# A nanobody against an acidic face of a MoaD/ThiS family protein

One glutamate stood out on the target, a MoaD/ThiS family protein: it sat in a helix and was touched by all three CDR loops of the starting nanobody. The structures and binding effects described here were all predicted by a model, and experiments might show otherwise.

Target sequence: MAEVRFLGAIRKAAGMATFGIDAASVEELLERLRRLMGAAFQEFVFQGEEIQRDVEVAVNGRRISFLGGPTSALSPFDQVTLSINGLRGFPGASSSADDADRYG

Starting nanobody (VHH) sequence: EVQLVESGGGVVQPGGSLRLSCAASGFTVSFRGMYWYRQAAGIERELIASIFSSGNIDQVDSVKGRFTISRDNSENTMYLQMNSLRAEDTGLYYCATYNWTFTTIRRVWGQGTLVTVSS

Backbone model:
């Protein structure tokens, strides 16, 4: 069971800091999360069935864009982090400490 | 270039069966999640079944035990076997997948195939 960690404004929309979920991949996790969380979370993190462009998804501190994207595999005890990366209309807002590129 | 084409819809009596096909191009069906949605008249599309790249399957309760989602890599096609059809299953059936770029994930849709269950 992976642990989802909600950061910043997403934590407020979720109403909780963490949530345990069964999923074998990030795509599976996101689809299940979209269905399980309340309306405030759904509207903040998703636009319909699509994740909002400024939502960053990371697995164990690494952005899925540097992994296998939505097909990135998940193991039990993996930590998946959801955060806002560059708020639309608010320049400079980011989770820069959490966004640090380990490879960069 | 990611494209989906549904087929197999038609008119069927209650209790009947249909098999829907979703032919994919621009990607391999086993390498990403694929989804079936349905849309009844005047209602938003609803997700009814998912098959993920892992092979894991999710289905809504209203179709469990009646519908089976599957895929065939040699034909690059996803299927939905629909058994024990009911009048409330009438609607436009869409398959979907996602198209992933470096920074975005977008859902890609077929044009839909109509299923009519009527006595």

With each chain numbered sequentially, rather than by an antibody scheme, that glutamate was Glu27. It shared its helix with Glu28, Glu31 and Arg32, which faced the binder's CDR2. CDR3 reached across two further parts of the target, the loop from Glu49 to Arg53 and a less polar patch around Phe66 and Pro70. Each trial made one substitution in the current lead, the best design up to that point, and was ranked against it.

## CDR3, between target Pro70 and the Glu50 loop

In trial 1, p.Tyr98Leu improved the modelled interface. Binder Tyr98 had hydrogen-bonded to target Glu27 and rested against both Glu27 and Pro70. Leucine kept only the proline contact, while binder Trp100 shifted from target Gly69 to Thr71. A compact aliphatic side chain may have fitted beside the proline ring well enough to outweigh the lost hydrogen bond. Leu98 was carried forward.

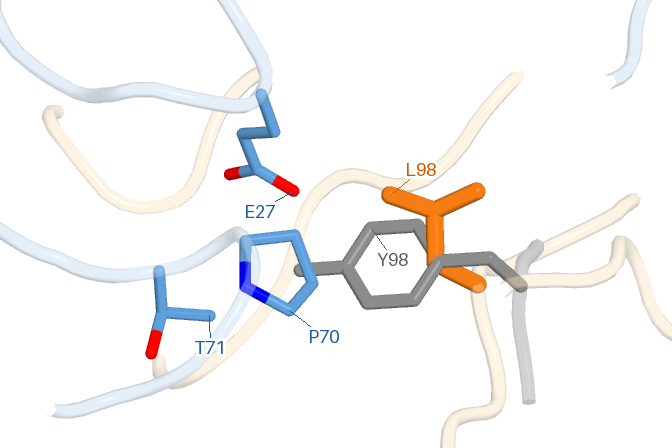
The p.Tyr98Leu site with target Glu27, Pro70 and Thr71, showing the old side chain in gray, the new one in orange and target residues in blue. Only one of the repeated predictions is pictured each time, with dashes for its possible hydrogen bonds; the text follows the consensus of the predictions, so the two can differ.

Trial 2, p.Ile105Asn, gave a far poorer predicted binder. The isoleucine had lain against target Ile51 and Pro70, whereas asparagine only grazed Glu50 and Ile51. Among other shifts, binder Leu98 lost target Pro70 and met Glu27 instead. A polar amide was probably a poor partner for this hydrophobic spot, and Ile105 stayed.

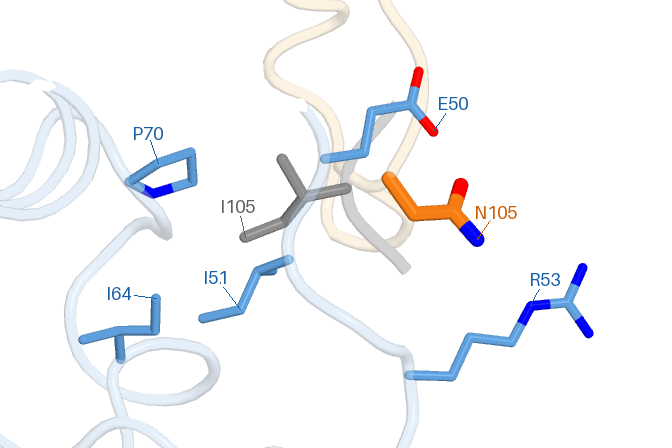
The p.Ile105Asn site with target Glu50, Ile51, Arg53, Ile64 and Pro70.

With p.Arg106Lys, trial 3 came out far behind in the prediction. Binder Arg106 only brushed target Glu50 in the current lead, yet the lysine variant could not be placed reliably on the target. That slight contact did not explain the result, although positive charge alone was apparently not enough here.

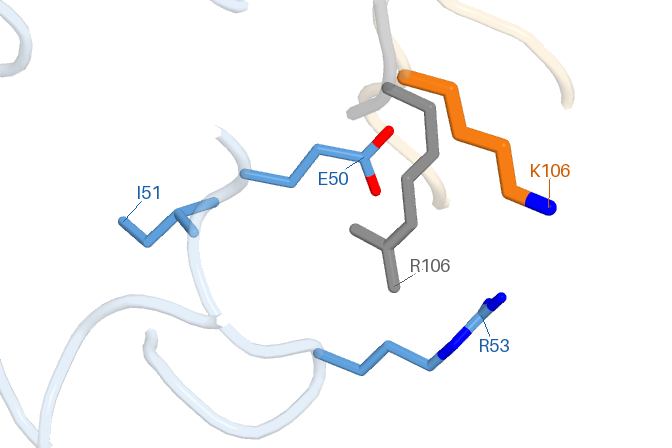
Target Glu50, Ile51 and Arg53 around p.Arg106Lys.

## CDR2 and CDR1, near target Glu27 and Thr71

The CDR2 substitution p.Ser53Asn, in trial 4, was predicted to be beneficial. Serine had hydrogen-bonded to target Glu27 through both backbone and side chain, while asparagine merely skimmed Ser25 and Thr71. Elsewhere, binder Tyr35 and Leu98 settled against target Glu27 and binder Trp100 regained target Gly69, though binder Arg107 lost its packing against target Glu49. The benefit may have come from this rearrangement of the neighbours. Asn53 was kept.

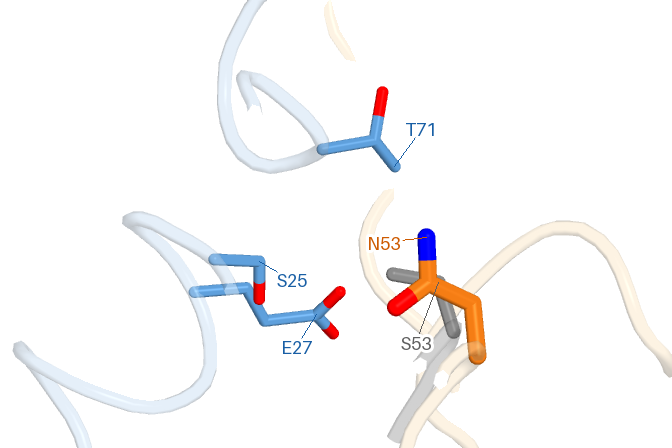
The p.Ser53Asn site with target Ser25, Glu27 and Thr71.

Trial 5 introduced p.Phe31Asp in CDR1, which was expected to enhance affinity. Both side chains made only marginal contact with target Thr71, so the contacts offered no explanation. Possibly a carboxylate suited this peripheral position better than a hydrophobic ring. Asp31 joined Asn53 and Leu98 in the current lead.

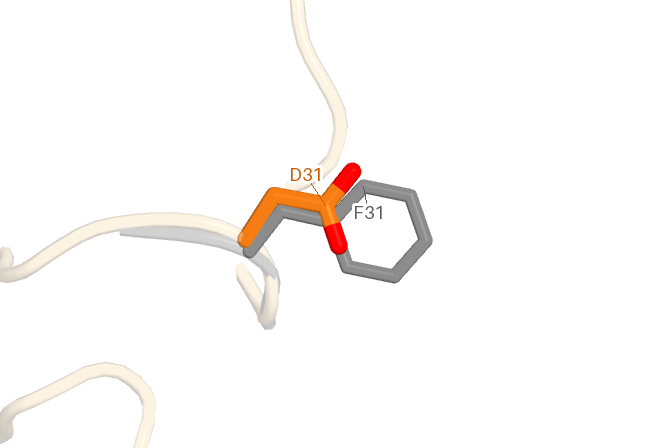
The p.Phe31Asp site, with no target residue near enough to be drawn.

After p.Gly33Asn in trial 6, the modelled interface deteriorated sharply. Gly33, in CDR1, had made a backbone hydrogen bond to target Glu27, and the variant had no dependable binding pose. With the main chain so close to the target, there may have been no room for a side chain.

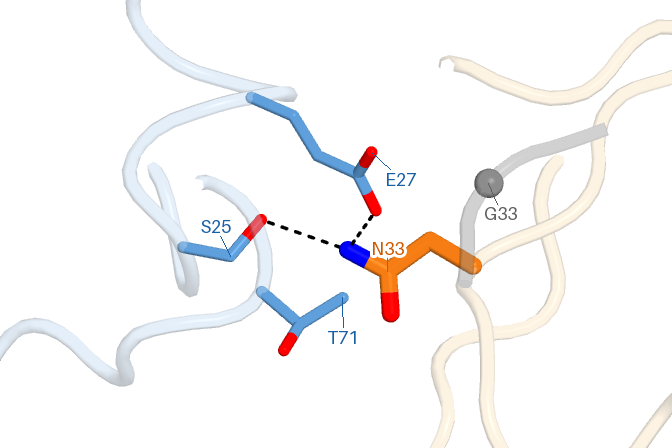
Target Ser25, Glu27 and Thr71 around p.Gly33Asn.

## CDR3, facing target Glu31, Glu49 and Glu50

In trial 7, p.Arg107Tyr was predicted to be strongly deleterious. Binder Arg107 had formed a salt bridge with target Glu31 and a hydrogen bond to the backbone of Glu49, despite the like charge of target Arg34 nearby. It had also lain along target Glu50 and bonded to it through its own backbone. Tyrosine offered a hydrogen bond to Glu31 and packing against Glu49, and binder Tyr35 lost its packing against target Glu27. A neutral phenol seemed unable to replace a cation linking the acidic helix and loop.

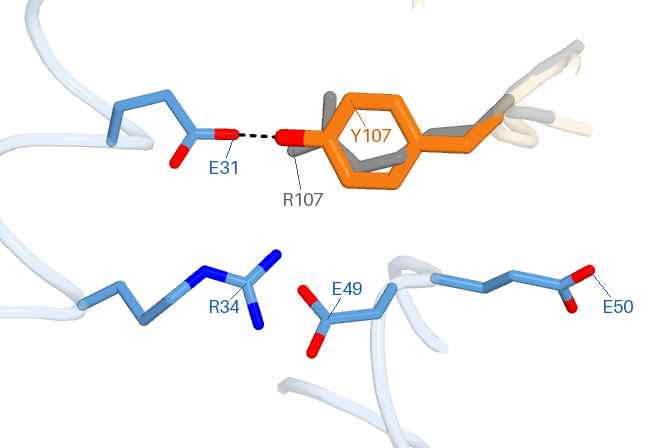
The p.Arg107Tyr site with target Glu31, Arg34, Glu49 and Glu50.

Trial 8, p.Arg107Gly, fell far behind in the prediction. Glycine removed the side chain that had reached target Glu31 and Glu49, and no convincing complex emerged. Extra flexibility in CDR3 may have compounded the loss of the salt bridge.

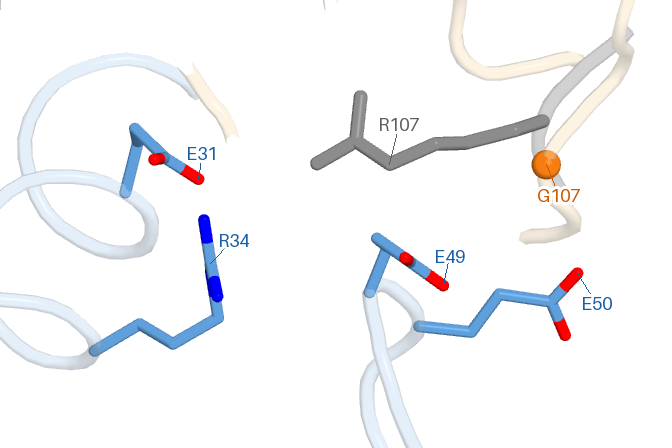
Target Glu31, Arg34, Glu49 and Glu50 around p.Arg107Gly.

One position earlier, p.Arg106Glu in trial 9 was expected to reduce affinity. In the current lead, binder Arg106 now lay against target Glu50 and the like-charged Arg53, and hydrogen-bonded to the backbone of Ile51. Glutamate kept only a glancing contact with Glu50, though binder Arg107 gained packing against target Glu49. Taken with the lysine result, this suggested that arginine's reach and hydrogen-bonding geometry mattered more than the sign of the charge.

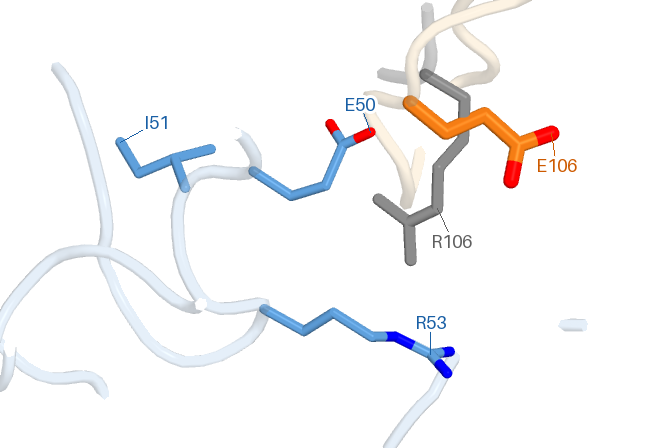
The p.Arg106Glu site with target Glu50, Ile51 and Arg53.

Trial 10 made p.Arg107Ala and yielded a much poorer predicted binder. A methyl group could not stand in for the salt bridge to target Glu31, and the variant's placement was uncertain. Since alanine is less flexible than glycine, loss of the long cationic side chain was the likeliest common cause at this position.

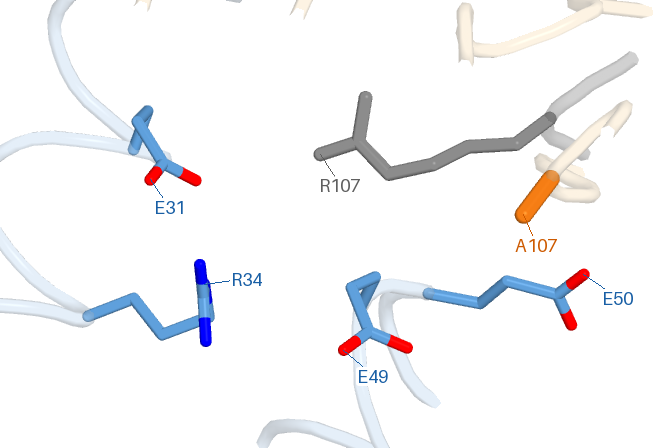
A view of p.Arg107Ala beside target Glu31, Arg34, Glu49 and Glu50.

When trial 11 restored the starting residue with p.Leu98Tyr, the modelled interface deteriorated greatly. Leucine had sat against target Glu27 and Pro70. Tyrosine kept Glu27 but left the proline, lying against target Glu31 and hydrogen-bonding to it and to the Glu49 backbone. Binder Tyr35, Trp100 and Phe102 lost packing against target Glu27, Thr71 and Ser65, respectively. As in trial 1, fit seemed to count for more than added hydrogen bonds, and Leu98 remained.

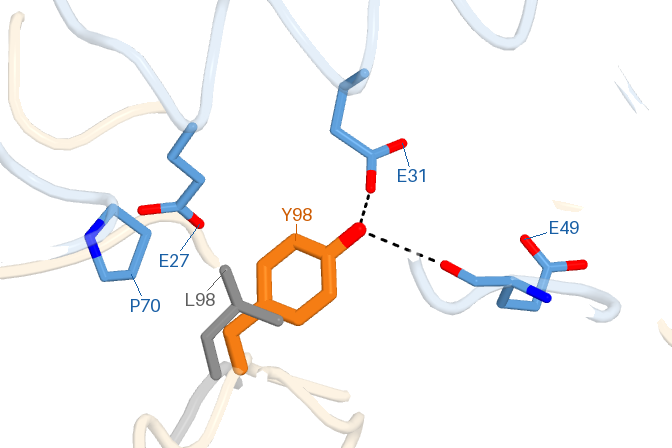
The p.Leu98Tyr site with target Glu27, Glu31, Glu49 and Pro70.

## CDR1 and CDR2, along the acidic helix

In trial 12, p.Phe52Ser was expected to reduce affinity severely. The CDR2 phenylalanine had covered target Glu28 and Glu31, and with serine the model found no trustworthy pose. Glutamates carry methylene groups beneath their charged tips, and the ring probably used that nonpolar surface in a way a small hydroxyl side chain could not.

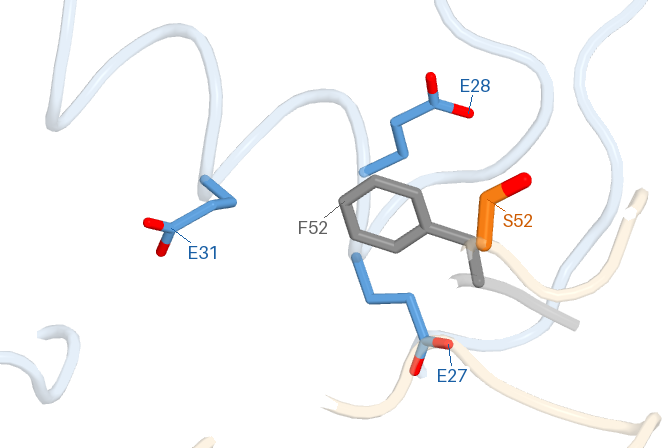
Target Glu27, Glu28 and Glu31 around p.Phe52Ser.

Trial 13, p.Gly33Arg, came out far behind the current lead in the prediction. Where glycine had bonded through its backbone to target Glu27, arginine gave no reliably defined interface. Its charge complemented the helix, but as with asparagine, the added bulk probably prevented a close approach.

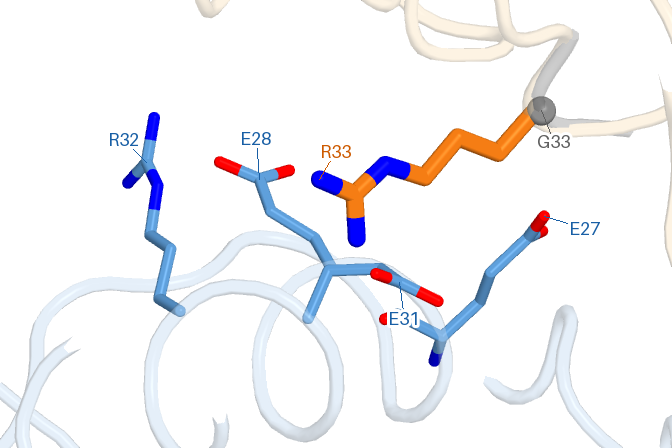
The p.Gly33Arg variant laid onto the current lead's pose, with target Glu27, Glu28, Glu31 and Arg32.

Further along CDR1, p.Tyr35Ser in trial 14 was predicted to be highly deleterious. Binder Tyr35 had hydrogen-bonded to target Glu27 and leaned on Glu27 and Glu31, whereas the serine variant could not be positioned with confidence. Serine retained a hydroxyl, but presumably lacked both the reach to deliver it and the ring's packing surface.

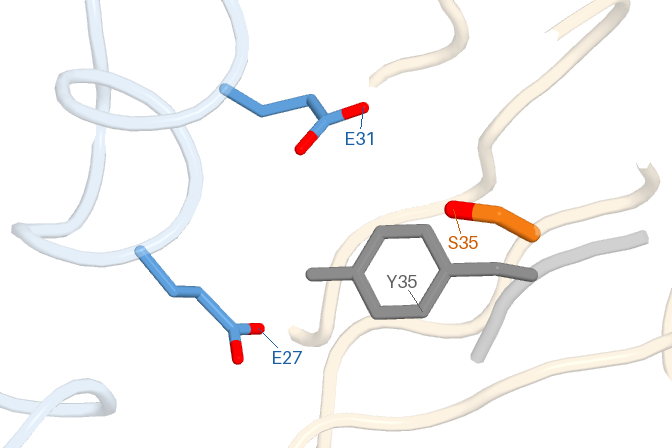
The p.Tyr35Ser site with target Glu27 and Glu31.

With p.Asn53Pro, trial 15 produced a poorer predicted binder. Light contacts with target Ser25 and Thr71 gave way to an equally light one with Glu27. Binder Phe52 gained packing against that glutamate while binder Tyr35 lost it. Proline's constrained backbone may have altered how CDR2 sat on the helix.

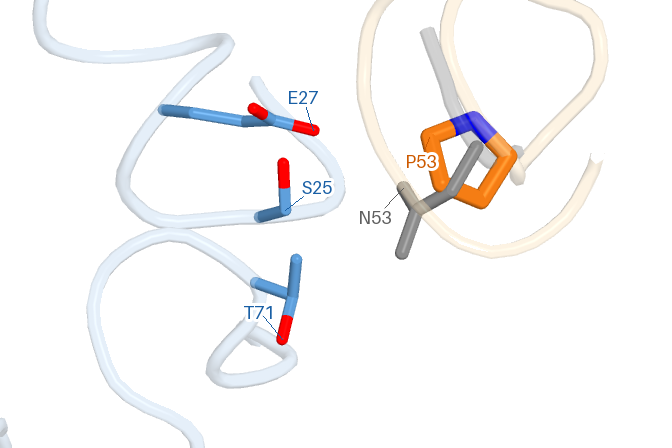
Target Ser25, Glu27 and Thr71 around p.Asn53Pro.

## The tips of CDR3 and CDR2

In trial 16, p.Phe102Leu was predicted to be neutral. The CDR3 phenylalanine had rested on target Ser65 and Phe66, whereas leucine scarcely reached Ser65. Binder Trp100 gained a hydrogen bond to the backbone of target Gly68, and binder Asp58 gained packing against target Arg32. Either these compensated or the ring had contributed little. The current lead kept Phe102.

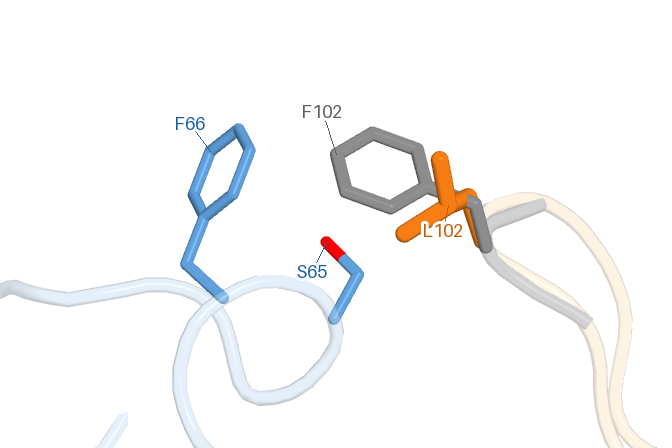
The p.Phe102Leu site with target Ser65 and Phe66.

Trial 17 placed p.Ser54Val in CDR2, and the modelled interface deteriorated markedly. Serine had hydrogen-bonded to target Glu28, and the valine variant had no well-defined binding mode. A branched hydrocarbon side chain cannot donate that bond, and it may also have crowded the carboxylate.

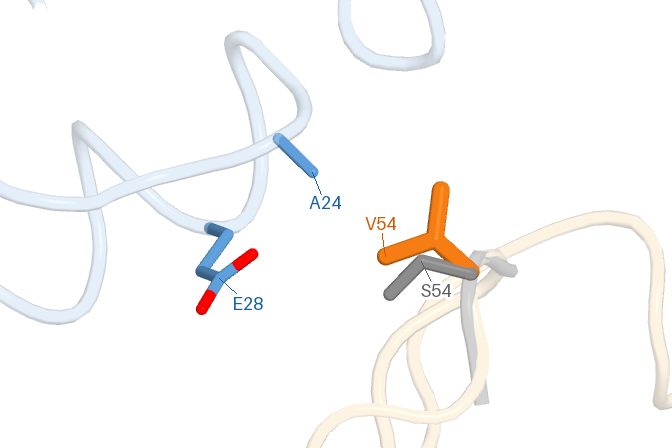
Target Ala24 and Glu28 around p.Ser54Val.

In trial 18, p.Asn53His was expected to reduce affinity greatly. Asparagine had hardly engaged target Ser25 and Thr71, while histidine pressed against Thr71 and made a backbone hydrogen bond to Glu27. Binder Phe52 gained packing against that glutamate, but binder Tyr35 and Leu98 lost theirs. Serine, proline and histidine at position 53 all went without the Tyr35 packing, which suggested that asparagine's advantage was indirect.

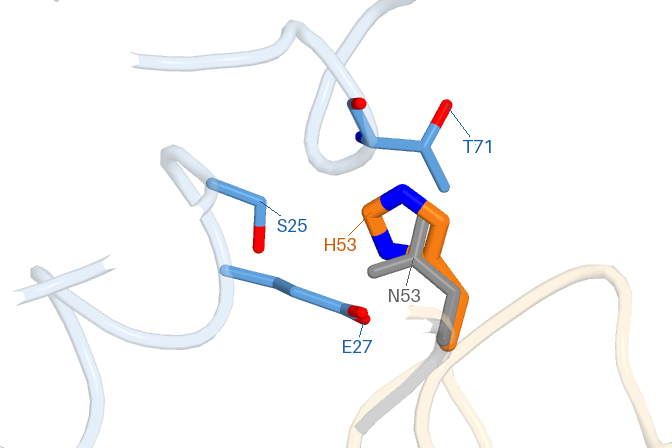
A view of p.Asn53His beside target Ser25, Glu27 and Thr71.

Trial 19, p.Phe102Asn, came out about level in the prediction. Packing against target Ser65 and Phe66 dwindled to a faint contact with Ser65, with no gains elsewhere. This supported the reading that the ring contributed little. The current lead was unchanged.

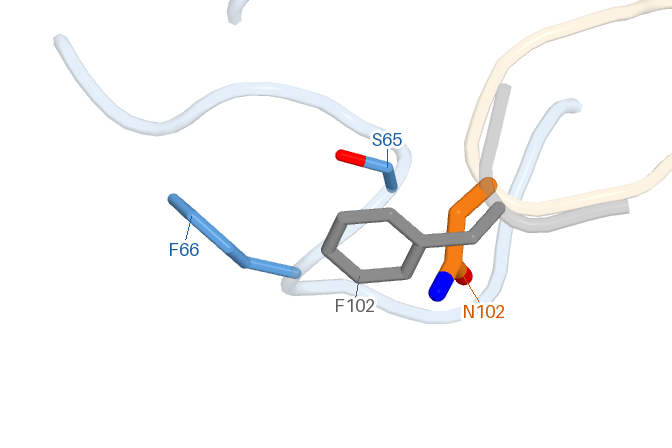
Target Ser65 and Phe66 around p.Phe102Asn.

## The interface as a whole

The best design in the series carried p.Phe31Asp + p.Ser53Asn + p.Tyr98Leu. It was a far better predicted binder than the start, and its interface was modelled with confidence.

Final sequence: EVQLVESGGGVVQPGGSLRLSCAASGFTVSDRGMYWYRQAAGIERELIASIFNSGNIDQVDSVKGRFTISRDNSENTMYLQMNSLRAEDTGLYYCATLNWTFTTIRRVWGQGTLVTVSS

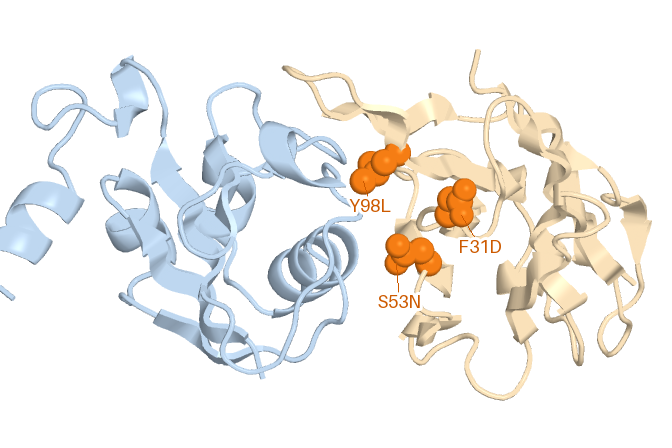
The whole final complex, with the target in pale blue, the binder in pale orange and the side chains that differ from the start as orange spheres.

Along the target's acidic helix, the predictions favored a binder with glycine at 33, aromatic rings at 35 and 52, and a small hydrogen-bond donor at 54. In CDR3 they favored arginine at 107 to link target Glu31 with the Glu49 and Glu50 loop, arginine at 106 alongside that loop, and aliphatic side chains at 98 and 105 against target Pro70. Binder Tyr37, Asn56, Asp58, Trp100 and Trp109 also made contacts, but their importance went untested. At the binder's margins, aspartate was preferred to phenylalanine at 31, asparagine was the best residue tried at 53, and position 102 tolerated both leucine and asparagine.

The predictions disfavored adding a side chain at binder position 33, shrinking the rings at 35 and 52 to serine, putting a polar residue at 105 or a hydrophobic one at 54, and replacing either CDR3 arginine, even with lysine at 106. Extra hydrogen bonds from positions 53 and 98 brought no predicted advantage, and the designs that ranked highest instead had binder Tyr35 and Leu98 packed against target Glu27.